Mutating a minibinder against a Streptomyces acetyltransferase

A tryptophan ends the chain of aminoglycoside 2'-N-acetyltransferase from Streptomyces sp. PT12, and it lies among the acidic residues of the site addressed by this 63-residue minibinder. All structures and binding effects here come from computation, not measurement.

Target: MTEVRTAHTADLDPATLAAVRALLHQAFDGDLGDLDWEHALGGMHALAYADGELVGHASVVQRRVLHGGRSLRTGYVEGVGVRHDQRGRGHGAALMAALERVIRGAYDLGALSTTESARALYMSRGWLSWQGPTFALTPLGIVRTEEEDDGVYVLPVTARLDIEGELVCDWRDGDVW

Starting binder: DDDYPFTSPFLRRARRVVKRARRARIEIVADSDGNVYLDGELVIRFSRAAAPRVRRYIRRRLR

Computed backbone of the complex, before any changes:
Amino acid sequence: MTEVRTAHTADLDPATLAAVRALLHQAFDGDLGDLDWEHALGGMHALAYADGELVGHASVVQRRVLHGGRSLRTGYVEGVGVRHDQRGRGHGAALMAALERVIRGAYDLGALSTTESARALYMSRGWLSWQGPTFALTPLGIVRTEEEDDGVYVLPVTARLDIEGELVCDWRDGDVW
Amino acid sequence: DDDYPFTSPFLRRARRVVKRARRARIEIVADSDGNVYLDGELVIRFSRAAAPRVRRYIRRRLR
Repeated sequence: MTEVRTAHTADLDPATLAAVRALLHQAFDGDLGDLDWEHALGGMHALAYADGELVGHASVVQRRVLHGGRSLRTGYVEGVGVRHDQRGRGHGAALMAALERVIRGAYDLGALSTTESARALYMSRGWLSWQGPTFALTPLGIVRTEEEDDGVYVLPVTARLDIEGELVCDWRDGDVW
Repeated sequence: DDDYPFTSPFLRRARRVVKRARRARIEIVADSDGNVYLDGELVIRFSRAAAPRVRRYIRRRLR
């Protein structure tokens, strides 16, 4: 029923990108800003189709995350959304499975930020809730992101992680985690 | 609720506001137009369509 296709942003035509943006905009109740959209671009997209219709999206983009004195090649998940009328049908799980294949094949770890409502899903898939303090590497130095604590999840691949330790994301405009 | 498995930017922002309000022990109010206030000051605005979900999220975390 669910068909998932993967493609780099560069391989998606403008019509498909517009459809993905519109799907996410609707999935997020019209609250998708330009920077939220930008954060989902430049990496690998997973596109879910049902009966030939685009019903869901997730993407993974490369970031650098600092932990234990190392800069880790990180597959950061963004833009996870399913069309409202298609929820509860396994599309989200299919999207995450596709991205997790990319993460395991190309990155030292996966990472994402979410709310408590998605906790059980991500943890059931092997993601770990980060327990230590979170930070961002900003143009003015490393700063504490206390408000992001307990909202970051990681999927270890080759990285050795102390989930009680510090985790520092690289800089971007908008929401840094 | 119906939003998992989402990395919903607006709910993540709502979560940050709740954590800030709890840490500072100050009042948080979310209205039906999508505005969120800390001690009477507007700190973030969500779309009107997102307001019911934002209000529900905040209410559940304040107990």

Each mutant is made from and compared with the current lead, initially the starting binder. Mutated residues are always the binder's, and the partners they touch are the target's.

Binder Y4, in the opening loop, grazes target S117. What does Y4D do?

Prediction: It is deleterious, and no reliable pose emerges. Added negative charge may suit this acidic site poorly, though the original light contact explains little.

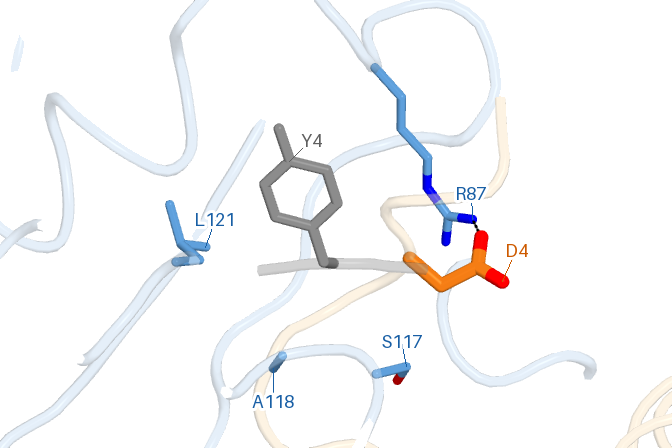
Y4D near target R87, S117, A118 and L121, with the old side chain gray, the new one orange and target residues blue. Here and below, any dashes link polar atoms that lie close in one sampled model; only those that persist from model to model count as bonds in the text.

D3, Y4 and A49 brush target R87, S117 and D29, respectively, while K19 in the first helix forms a salt bridge with D150. How does D3E+Y4H+K19R+A49D fare?

Prediction: The set is strongly deleterious, leaving the pose uncertain. An aspartate near target D29 could be repelled, but no mutation is isolated.

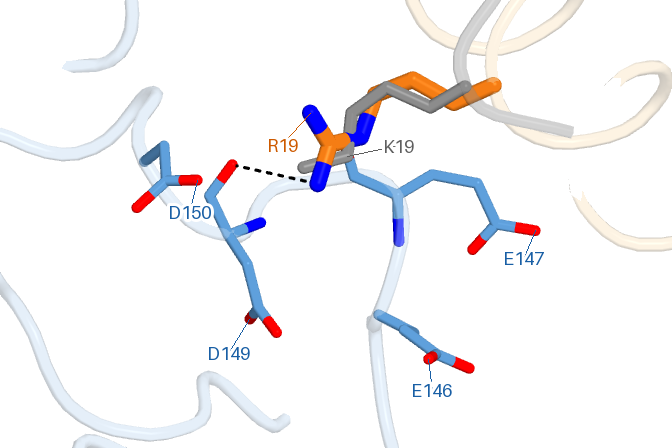
K19R beside target E146, E147, D149 and D150.

A50, in the second helix, lightly touches target D29 and D31. What follows from A50S?

Prediction: The effect is neutral, so alanine stays. The serine and binder S47 both gain hydrogen bonds to D31, perhaps only repaying the cost of displacing water.

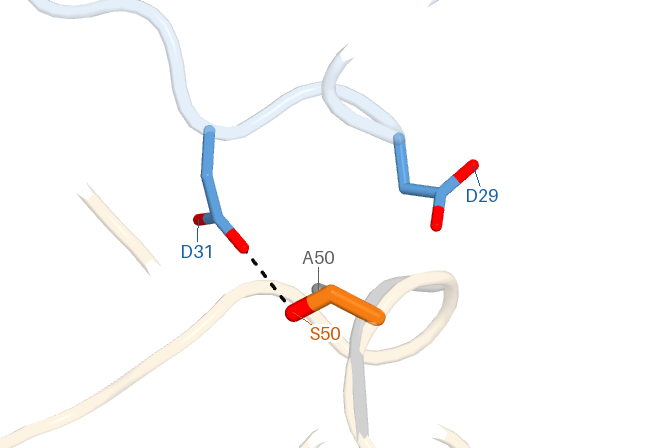
A50S beside target D29 and D31.

T7 hydrogen-bonds to the target's V80 backbone, F10 rests on F28 and D31, R55 has no lasting partner, and R61 pairs with E116. What of T7N+F10V+R55E+R61Q?

Prediction: This combination is beneficial and becomes the current lead. N7 bonds to the backbones of both V77 and V80, V10 keeps the same packing partners, E55 stays free, and Q61 gives up the salt bridge. An amide suits exposed backbone groups and may help, but the four mutations share the credit.

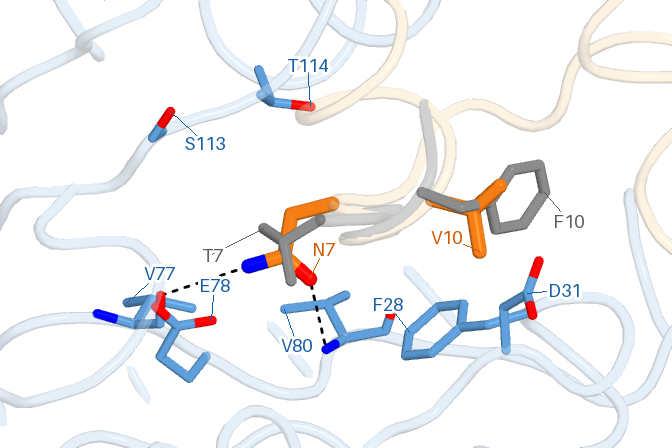
T7N and F10V among target F28, D31, V77, E78, V80, S113 and T114.

P5 lies against target A118, and F6 against V80, G81, V82 and G92. F46 skims D31, and A50 skims D29 and D31. How does P5V+F6Y+F46H+A50Y compare?

Prediction: It is strongly deleterious. H46 and Y50 add hydrogen bonds around target D29 to D31, but V5 makes only glancing contacts, binder N7 loses its V77 bond and binder V10 leaves F28. Disturbing the opening loop may outweigh the gains.

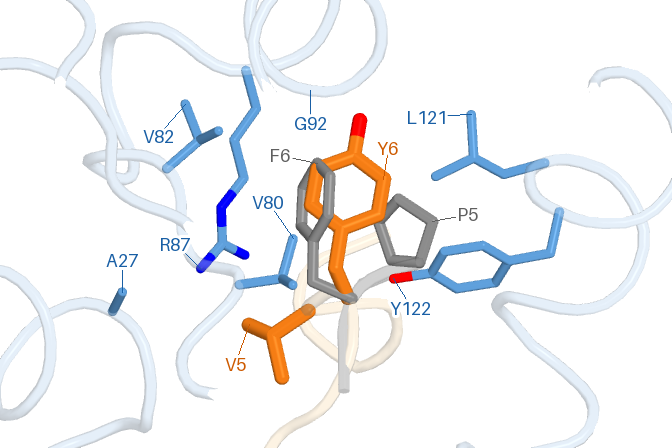
F6Y and P5V near target A27, V80, V82, R87, G92 and L121.

Y4 now contacts target A27 and R87, S8 sits on F28, R12 pairs with E78 and bonds to the W177 backbone, and Q61 grazes E116. What happens with Y4H+S8L+R12F+Q61M?

Prediction: A strongly deleterious effect comes with no dependable pose. Phenylalanine cannot replace arginine's polar bonds, one possible cause among several.

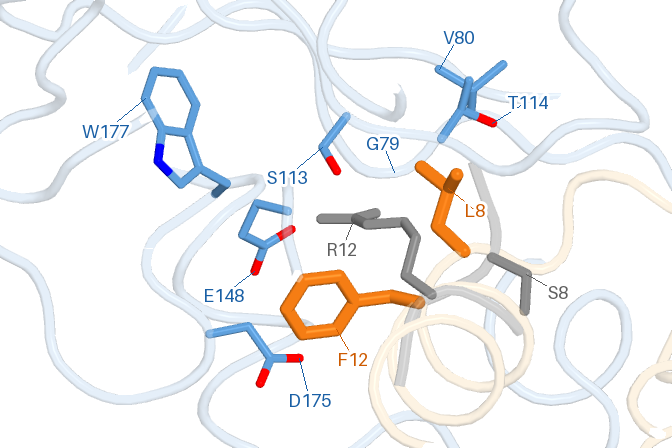
R12F and S8L laid onto the lead's pose, near target V80, S113, T114, D175 and W177.

Y4 meets target A27 and R87, P5 meets A118, and F46 and A50 lie loosely by D31. What does Y4N+P5W+F46K+A50N do?

Prediction: The mutant is strongly deleterious. W5 reaches target G92 and L121, but N4 only brushes S117, and K46 and N50 find no stable partners. Binder V10 again leaves F28, suggesting a less snug fit.

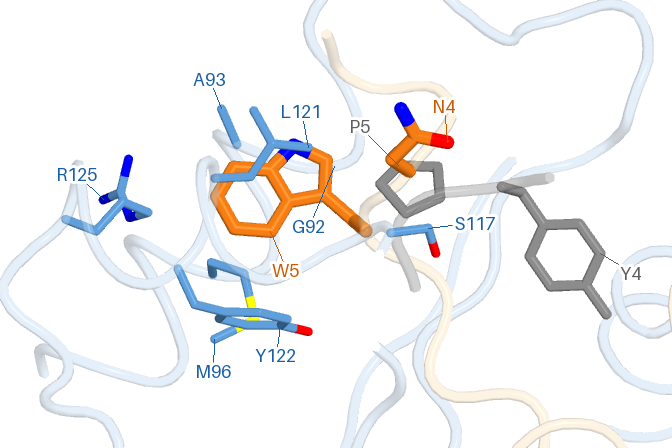
P5W and Y4N near target G92, A93, S117, L121 and Y122.

R15, in the first helix, leans on target T115, pairs with E116 and bonds to the E147 and D149 backbones. What is the effect of R15L?

Prediction: It is deleterious. Leucine keeps only the T115 contact, and binder K19 loses its bridge to D150. The position probably needs arginine's charged, hydrogen-bonding tip as well as its greasy stem.

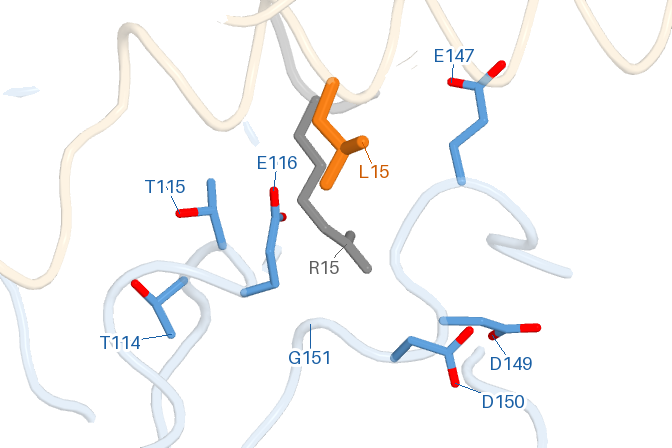
R15L among target T115, E116, E147, D149 and D150.

R12 forms a salt bridge with target E78, R15 with E116, R16 with E148 and D175, and R23 with E146 and E147. How does R12K+R15A+R16V+R23E fare?

Prediction: Together they are strongly deleterious, and the pose shifts. All those bridges vanish, even at K12, which keeps its charge. The helix has probably lost too much of its attraction to the acidic surface.

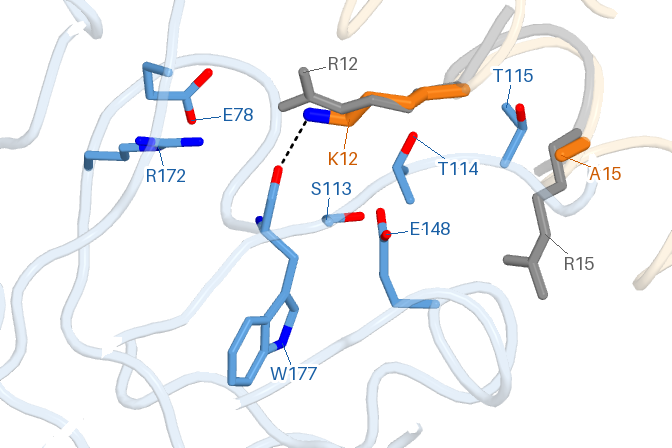
R12K and R15A near target E78, S113, T115, E148 and W177.

D1 has no regular partner, F6 nestles by target V80 and V82, P9 covers F28 and D36, and R15 pairs with E116. What follows from D1Q+F6Y+P9N+R15S?

Prediction: The result is strongly deleterious, with the binder repositioned. Y6 leaves V80, N9 leaves D36, S15 scarcely reaches T115, and binder N7 loses both backbone bonds. Losing R15 plausibly contributes, as it does with leucine.

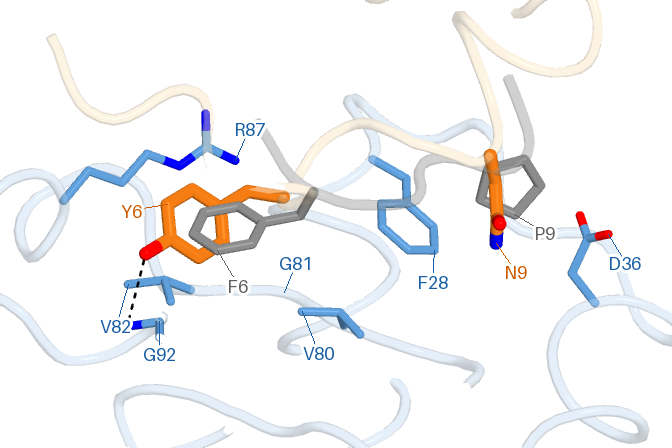
F6Y and P9N near target F28, D36, V80, V82, R87 and G92.

N7 bonds to target V77 and V80, P9 and V10 rest on F28, and Q61 is just within reach of E116. What of N7S+P9R+V10F+Q61Y?

Prediction: This set is strongly deleterious, and the binder cannot be placed reliably. Serine may be too short to span both backbone partners, and arginine may crowd F28.

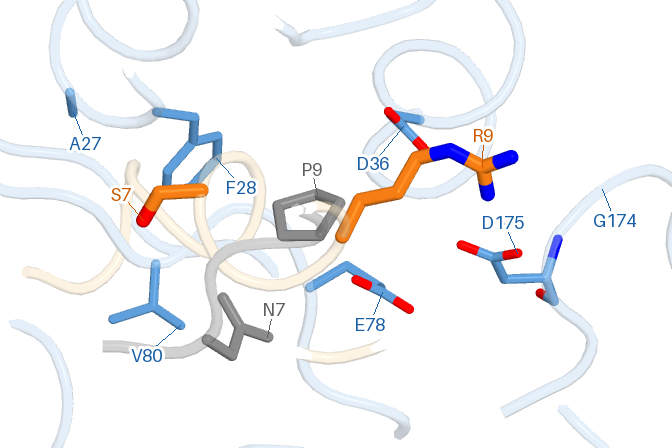
N7S and P9R laid onto the lead's pose, near target F28, D36, E78, V80 and D175.

R16 lies along target E147, E148 and D175, forming salt bridges with the last two. What does R16K do?

Prediction: The swap is deleterious. Lysine retains both bridges but no longer packs against D175, so arginine's broad, flat tip may matter beyond its charge.

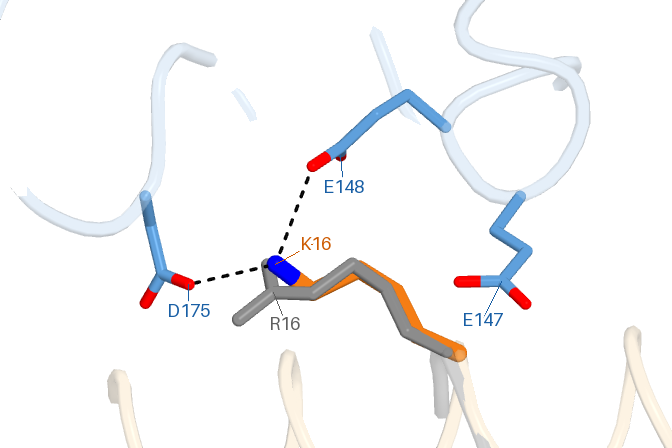
R16K beside target E147, E148 and D175.

L11, in the first helix, makes faint contact with target T115. How does L11T compare?

Prediction: Threonine is deleterious. Its own contact is just as faint, while binder R13 stops packing on D175 and binder D2 gains bonds to G90 and H91. These contacts give no clear explanation, though threonine's weaker preference for helices could matter.

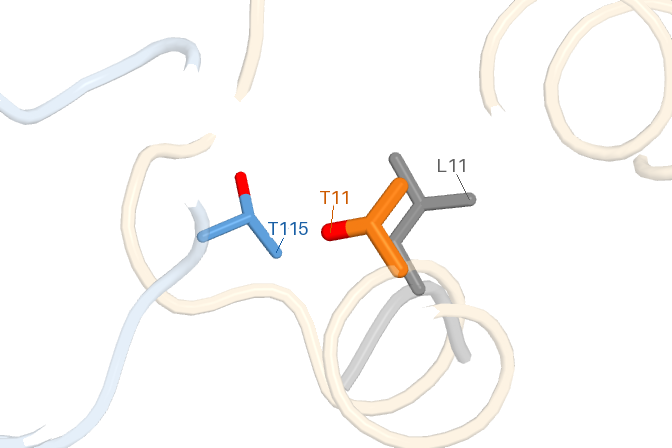
L11T beside target T115.

S47, in the loop before the second helix, hydrogen-bonds to target D31 and the D29 backbone. What happens with S47T?

Prediction: The mutation is beneficial, and this mutant becomes the current lead. Threonine keeps the D31 bonds, trades the D29 backbone for that of G30, and packs on D31. Binder A50 also settles against D31 and gains a backbone bond to D29. The extra methyl probably tightens the fit while preserving the hydroxyl.

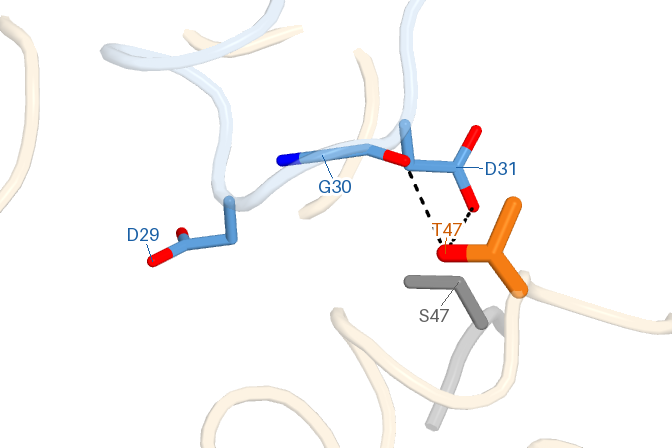
S47T beside target D29, G30 and D31.

N7 holds target V77 and V80, S8 and P9 lie on F28, and T47 engages G30 and D31. What is the effect of N7S+S8Y+P9R+T47S?

Prediction: It is strongly deleterious, with no trustworthy pose. Two bulky residues may not fit against F28, and the mutant also undoes the favorable threonine.

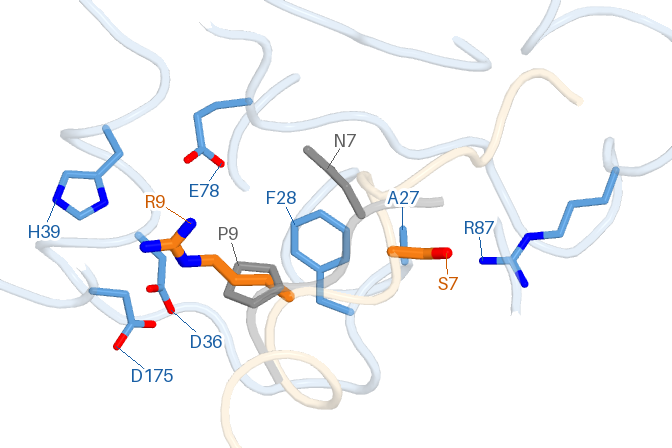
N7S and P9R laid onto the lead's pose, near target F28, D36, H39, E78 and D175.

N7 bonds to target V77 and V80, P9 and V10 flank F28, and Q61 skims E116. How does N7S+P9A+V10F+Q61H fare?

Prediction: These mutations are strongly deleterious and leave the pose unresolved. Alanine is small, so crowding at position 9 cannot be the common explanation. Losing N7 or the rigid proline may matter, but neither is tested alone.

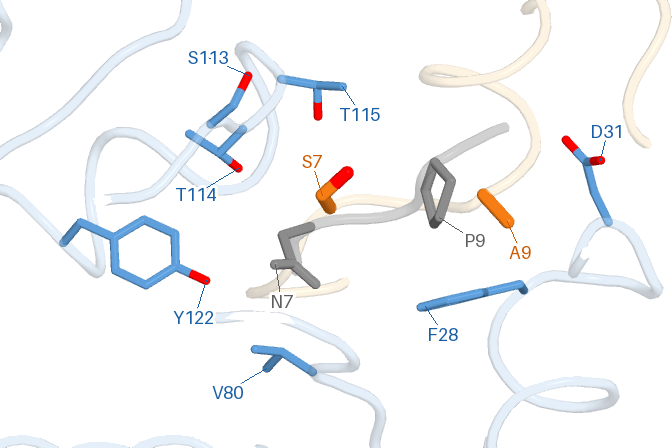
N7S and P9A near target F28, D31, V80, T114 and Y122.

R12 pairs with target E78, packs on S113 and T114, and bonds to the S113 and W177 backbones, despite lying near the positive R172. What does R12I do?

Prediction: This single mutation is strongly deleterious. Isoleucine keeps the packing but none of the polar bonds, and binder N7 loses its hold on V77 and V80. Arginine appears to anchor both the helix and the preceding loop.

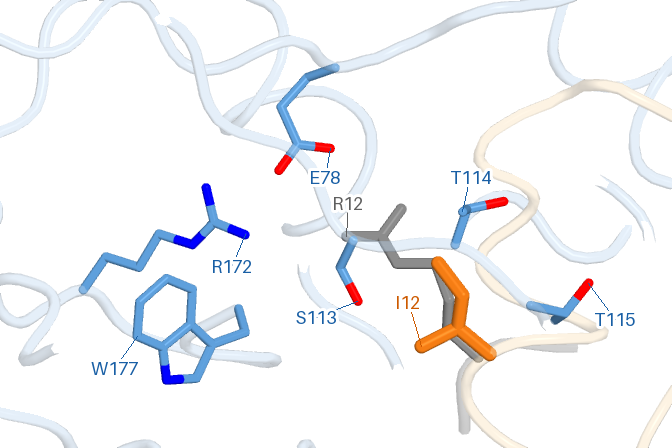
R12I among target E78, S113, T114, T115, R172 and W177.

The best design overall carries T7N+F10V+S47T+R55E+R61Q. It is predicted to be a large improvement on the start, with a confidently modelled interface.

Final binder: DDDYPFNSPVLRRARRVVKRARRARIEIVADSDGNVYLDGELVIRFTRAAAPRVERYIRRQLR

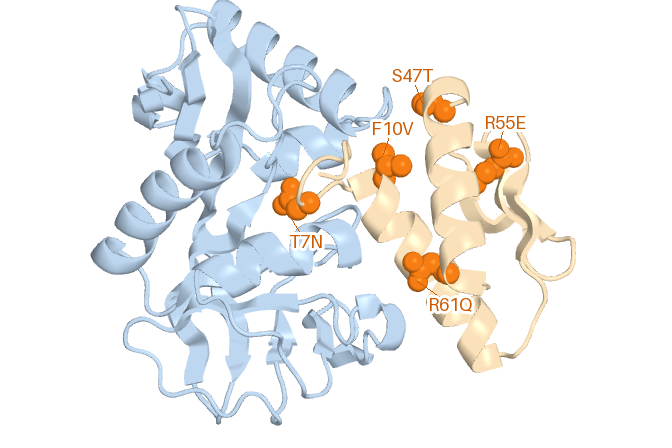
The final complex, with the target pale blue, the binder pale orange and side chains that differ from the start as orange spheres.

The predictions favor a positively charged first helix facing this acidic target. They most clearly support arginine at binder position 12, for target E78 and the S113 and W177 backbones, followed by arginine at 15 for E116 and at 16 for E148 and D175. Binder R13 and K19 add salt bridges, though neither is tested alone. Position 47 prefers threonine against target G30 and D31.

On evidence from combined mutations, the models also favor binder F6 against V80 and V82, an amide at 7 for the V77 and V80 backbones, and compact S8, P9 and V10 against F28. They argue against hydrophobic replacements at 12 or 15, lysine at 16, aspartate at 4 and threonine at 11, and against buying extra contacts at the expense of the opening loop's fit.